Client: My target is a thioesterase family protein from Synergistota: MYHEIAISLRVRYSETDQMGIVYYANYLTWFEIGRTEYCRALGIPYTKWEEEGVLLPVVEASCRYLSPARYDDNLTVTTWVEEIKVSSMRFGYRIEREEDKKTLAEGTTRHAFVDKEGKLLRRKHPFYLWIQKLIEEK

The starting design is a 63-residue minibinder: MRILEIDATLERDPRSGAITLRLSPRDERHSRERDMVEAHRQFRAEVRRTGRDRARIRVPVDN

Backbone model:
Amino acid sequence: MYHEIAISLRVRYSETDQMGIVYYANYLTWFEIGRTEYCRALGIPYTKWEEEGVLLPVVEASCRYLSPARYDDNLTVTTWVEEIKVSSMRFGYRIEREEDKKTLAEGTTRHAFVDKEGKLLRRKHPFYLWIQKLIEEK
Amino acid sequence: MRILEIDATLERDPRSGAITLRLSPRDERHSRERDMVEAHRQFRAEVRRTGRDRARIRVPVDN
């Protein structure tokens, strides 16, 4: 069972084409918002990662588009950690329209753990054990 | 100025018609979410013009 954090957001006009349909690339921005709030809700916002010398570059992103989001839709972005390894972690995402509970998109991102010089971390950093406990069932 | 190369693929589920896009940067040390968003935009536009289901996208990044 995943520990999930959900946030709400409303589709802006600037995120849509002339017909009110959201450009697919904006879904990745919604993933970033969800991921940022996930870490903040756990008490380990990105600024704390940086203080501990851990950076999180994106090394893979995937989005499956099931149904289009439209201008003025209210969306729930749900984020969880699917997997954490010593040198990387993968987030999962689900985007749902609040009015009809329809799942509009699903996706994942993978992030490497690197230091400020861009060098891959090969040892468990302070947040590794915390997150590992969170996503494991006893 | 550096150039981030991102391999992009598109797959369509034949049963549901759902589209999946996947982005994999070749230099992992410098990739940011904004680079993925820009690569996604460029790839989607290229798919519309050419119909191809894969491409290598080049995104300039600040040093």

Where does it sit?

Consultant: The binder's second strand pairs with a target strand through backbone hydrogen bonds to A61, C63 and Y65. A binder loop then passes target V58, V59 and G118, and the binder's first helix lies against a helical surface carrying Y24, A25, L28, E32 and R35. All structures and binding effects here are computed, not measured. Each round is compared with the template, the best design so far.

Client: What does V37W do in the binder's helix?

Consultant: Predicted affinity falls. The valine only grazes target A25, L28 and T29, and with tryptophan the binder cannot be placed reliably. The large ring probably lacks room between the helices, so valine stays.

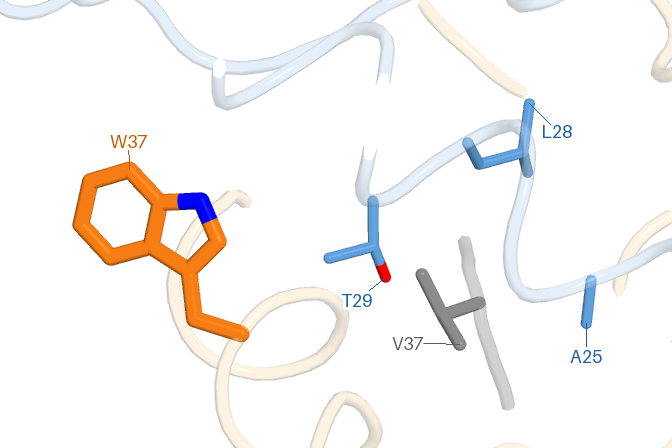
V37W laid onto the template's pose near target A25, L28 and T29, with the old side chain gray, the new one orange and target residues blue. Only one of the repeated predictions is pictured each time, with dashes for its possible hydrogen bonds; some don't hold up in repeat predictions, and the text doesn't count them.

Client: And R29S, in the binder's loop?

Consultant: Predicted binding is about the same, and the template stands. Serine rests against target G118 as arginine does. Elsewhere, binder R22 loses its packing and salt bridge with target E60, and binder A18 loses its contact with target R64, at no apparent cost.

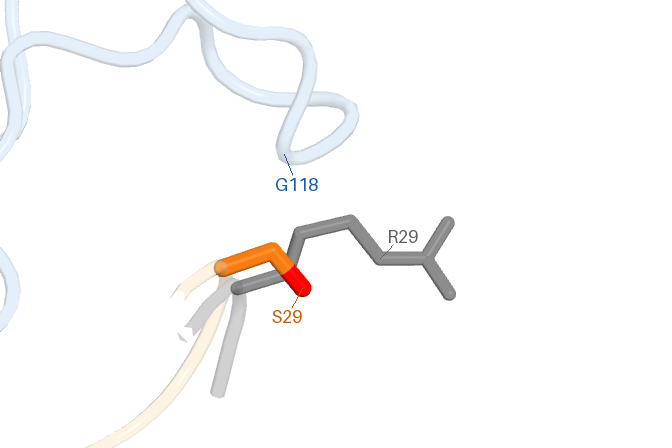
R29S beside target G118.

Client: What about S24T on the pairing strand?

Consultant: Predicted affinity holds level. Either side chain only brushes target V59 and E60, so the added methyl group seems to have little to do. Serine remains.

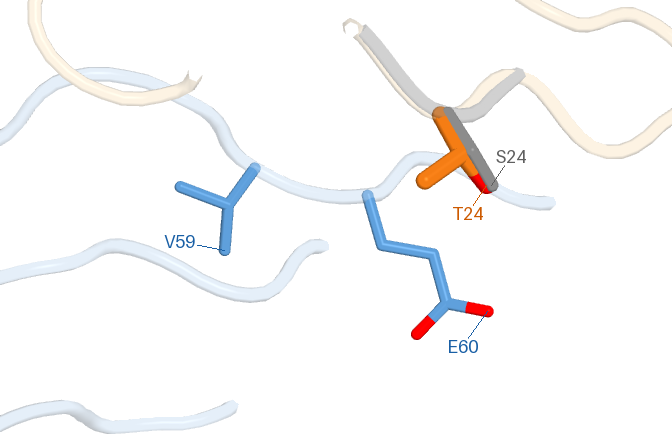
S24T beside target V59 and E60.

Client: Suppose a charge on the binder's helix is reversed, with E33K?

Consultant: That variant is predicted to bind more weakly and is dropped. The glutamate lies against target E32 and forms a salt bridge with target R35, whereas lysine leaves no dependable model of the complex. It plausibly turns attraction to R35 into repulsion.

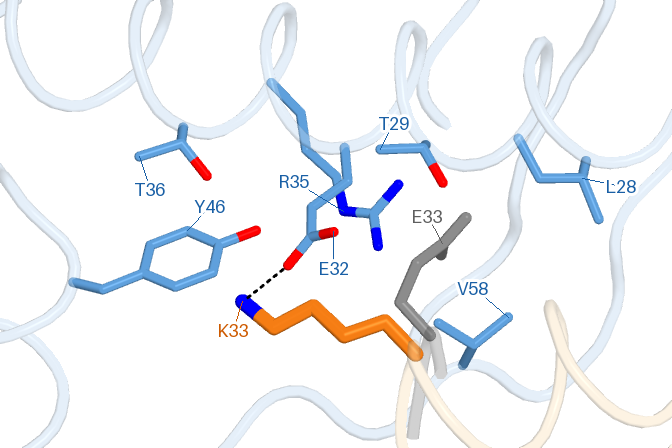
E33K among target residues including E32, R35 and Y46.

Client: How does D13Y fare, on the binder's first strand?

Consultant: It makes little difference to predicted affinity. The salt bridge to target R64 gives way to a glancing contact, and binder A18 also loses its packing there, while binder I19 gains contact with target Y24 and Y65. These shifts may offset one another. Aspartate is kept.

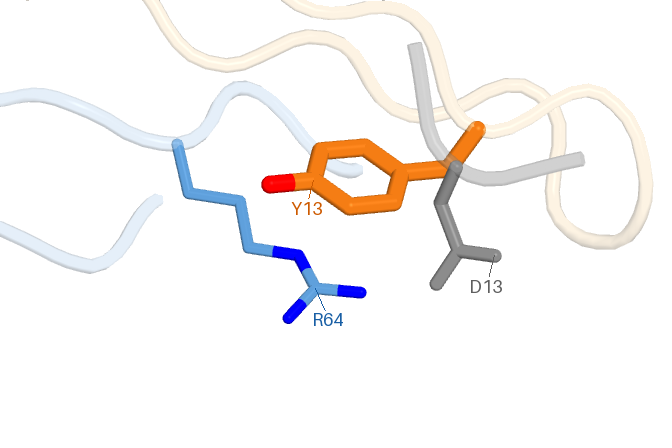
D13Y beside target R64.

Client: Back on the pairing strand, what comes of L23N?

Consultant: Predicted affinity falls sharply, so leucine stays. Its backbone hydrogen-bonds to that of target A61, and with asparagine the binder's placement becomes uncertain. Asparagine could make the same bond, so the likelier problem is a polar side chain that is less suited to a strand and to hydrophobic surroundings.

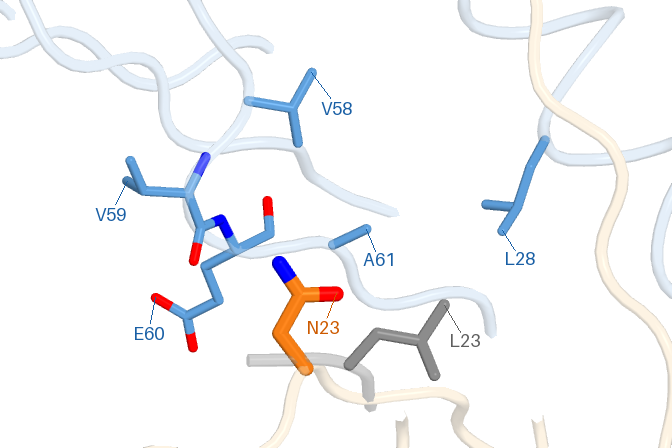
L23N near target L28, V58 and A61.

Client: What happens with E33D in the helix?

Consultant: It is predicted to bind far more tightly, and it becomes the template. Like glutamate, aspartate touches target E32 and forms the salt bridge to target R35. Its charge also sits close to that of E32, normally a penalty, so the contacts alone don't explain the gain. Perhaps the shorter, less flexible acid holds the bridge with a better fit.

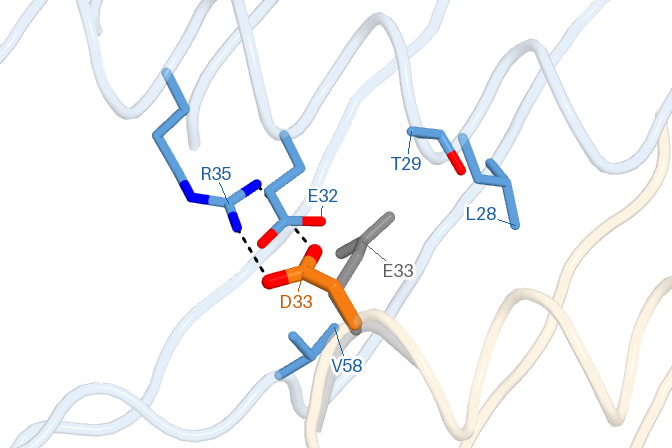
E33D with target L28, T29, E32, R35 and V58.

Client: With that in place, what does A18E do on the pairing strand?

Consultant: This change is predicted to weaken binding and is set aside. Alanine simply rests against target R64, while glutamate forms a salt bridge with it and touches target L66. That looks favorable, so the cause is unclear. An exposed salt bridge may not repay the cost of restraining and partly desolvating the glutamate.

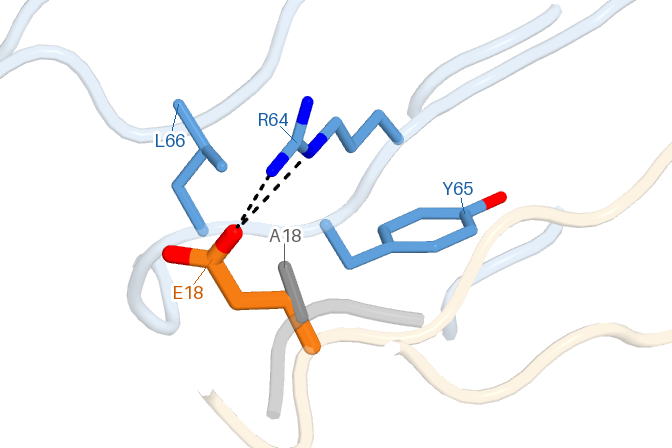
A18E beside target R64, Y65 and L66.

Client: And L21V, along the same strand?

Consultant: Predicted affinity rises, and valine joins the template. The backbone hydrogen bond to target C63 persists, the valine now nestles against target Y65, and binder V37 gains contact with target A25. Beta-branched residues favor strands, and the smaller side chain may also let the helix settle closer.

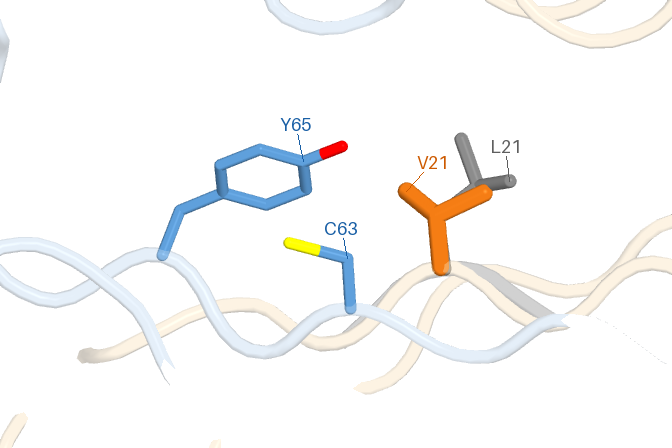
L21V beside target C63 and Y65.

Client: How about H40L in the helix?

Consultant: Predicted binding hardly moves, so histidine remains. Leucine covers the same target residues, Y24, A25 and L28, but gives up the hydrogen bond to target Y65. In the binder's loop, H30 gains contact with target G118 as E28 loses contact with target V59. Covering the helical patch may matter more than the hydrogen bond.

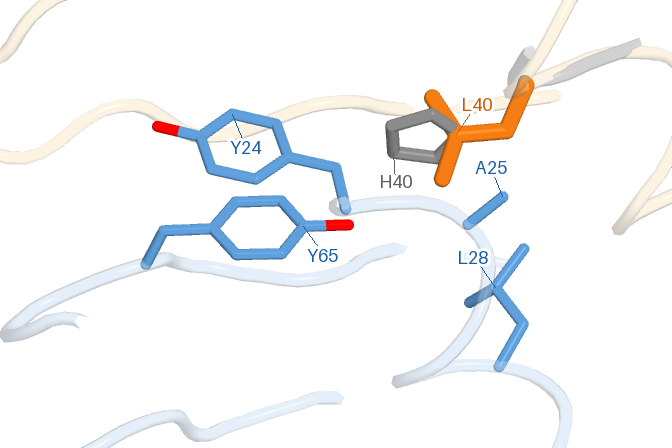
H40L with target Y24, A25, L28 and Y65.

Client: What if a round combines I19L and L23Y on the pairing strand?

Consultant: The variant is predicted to bind much more weakly, and neither change is kept. Both positions retain their backbone hydrogen bonds, but leucine loses isoleucine's packing against target Y24 and Y65. The tyrosine reaches target L28, while binder V37 parts from target A25. Lost packing or a wedging ring could be responsible, and this round cannot separate them.

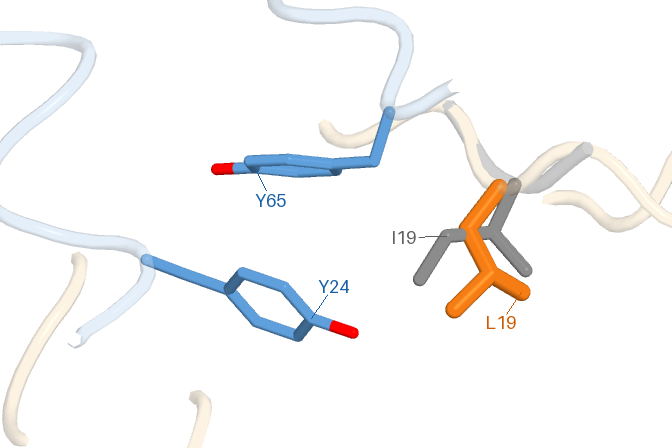
I19L beside target Y24 and Y65.

Client: And E28P in the loop together with R44M in the helix?

Consultant: Together they are predicted to strengthen binding, and both enter the template. Their partners are unchanged: binder position 28 meets target V59, and binder position 44 meets target Y24. Proline may stiffen the loop, and methionine may suit the aromatic ring, but neither can be credited alone.

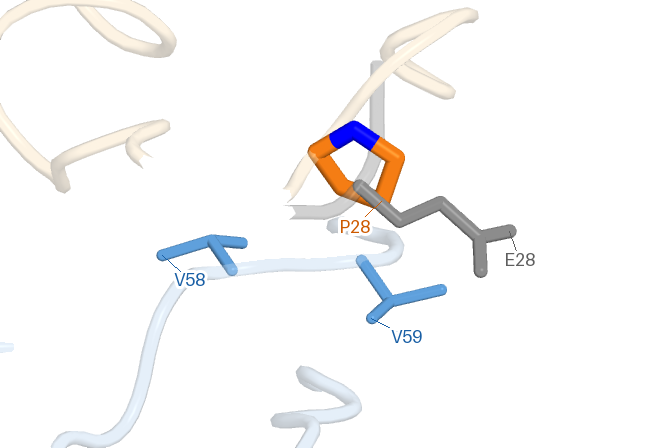
E28P beside target V58 and V59.

Client: What does M36L do in the helix?

Consultant: Predicted affinity is essentially unchanged. Leucine keeps methionine's contact with target V58 and adds target A61, which suggests either hydrophobic side chain serves. Methionine stays.

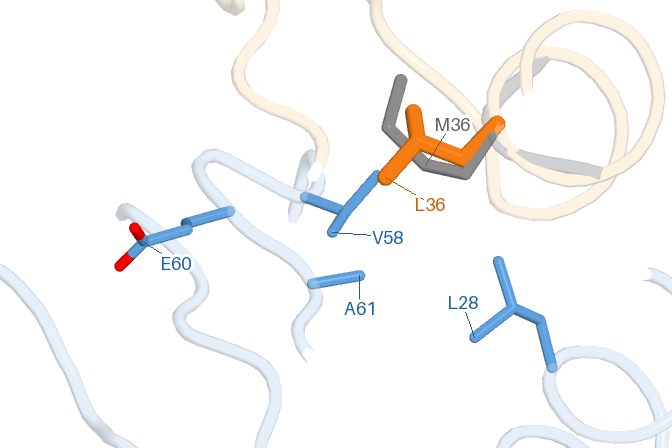
M36L with target L28, V58, E60 and A61.

Client: And S31T in the loop?

Consultant: The prediction is a near tie, so serine stays. Threonine keeps the backbone-to-backbone hydrogen bond with target V58 but loses the bond from serine's hydroxyl to that backbone. Binder M36 gains contact with target E60 and A61, possibly compensating.

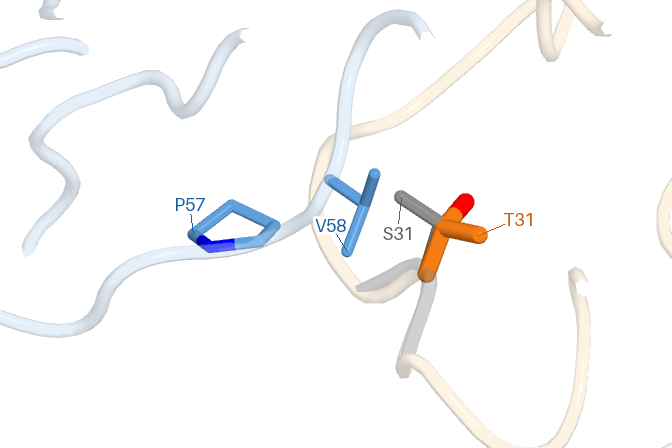
S31T beside target P57 and V58.

Client: How do A18R on the strand and V37I in the helix fare together?

Consultant: They leave predicted affinity about where it is, and neither is adopted. Alanine makes only faint contact in this template. Arginine touches target L66 and hydrogen-bonds to its backbone, but brings positive charge near target R64, whose salt bridge with binder D13 is lost. Isoleucine meets target L28 and T29, where valine meets A25 and L28. Opposing effects could be hidden in the pair.

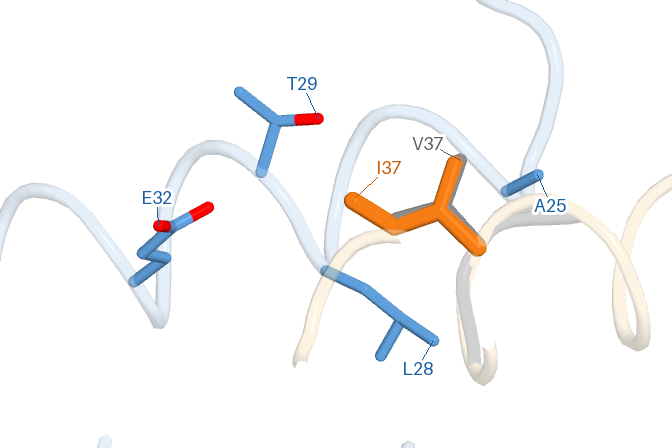
V37I with target A25, L28, T29 and E32.

Client: What about P25V on the pairing strand with D53R in a binder loop?

Consultant: No real shift in binding is predicted, and the template stands. Valine keeps proline's contact with target V59 and adds a backbone hydrogen bond to it, plausibly through the amide hydrogen that proline lacks. Binder position 53 has no lasting target contact with either side chain.

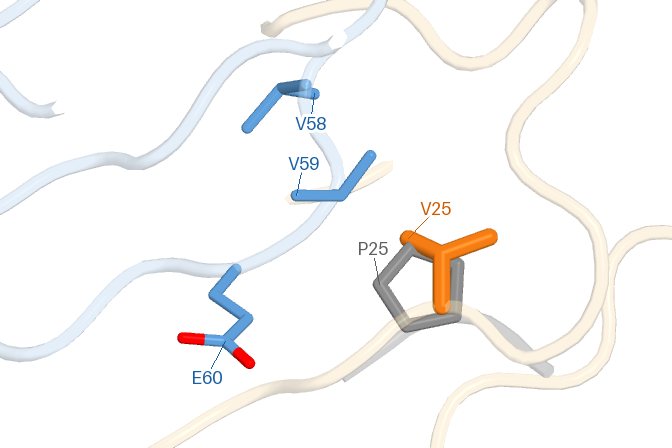
P25V beside target V58, V59 and E60.

Client: Which design is best overall?

Consultant: The one carrying L21V, E28P, E33D and R44M, which is predicted to bind far more tightly than the start and has a confidently modelled interface: MRILEIDATLERDPRSGAITVRLSPRDPRHSRDRDMVEAHRQFMAEVRRTGRDRARIRVPVDN

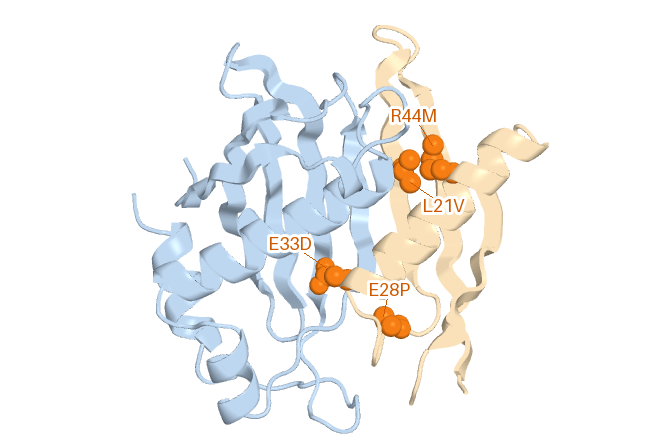
The whole final complex, with the target pale blue, the binder pale orange and the side chains of L21V, E28P, E33D and R44M as orange spheres.

Client: So what does this target want from a binder?

Consultant: The predictions favor a strand that pairs binder positions 19, 21 and 23 with target Y65, C63 and A61. In the best design these carry isoleucine, valine and leucine, with valine preferred over leucine at 21. On the binder's helix, they favor an acid at 33 facing target R35, and aspartate much more than glutamate.

Around these anchors they favor moderately sized, mostly hydrophobic side chains: methionine or leucine at binder 36 against target V58, valine at binder 37 against target A25 and L28, and histidine or leucine at binder 40 over target Y24, A25 and L28. Binder P28 and M44, against target V59 and Y24, are supported only as a pair.

In the binder, the predictions argue against lysine at 33, tryptophan at 37, asparagine at 23, glutamate at 18, and I19L combined with L23Y. An added salt bridge or hydrogen bond does not by itself mean higher predicted affinity at this site.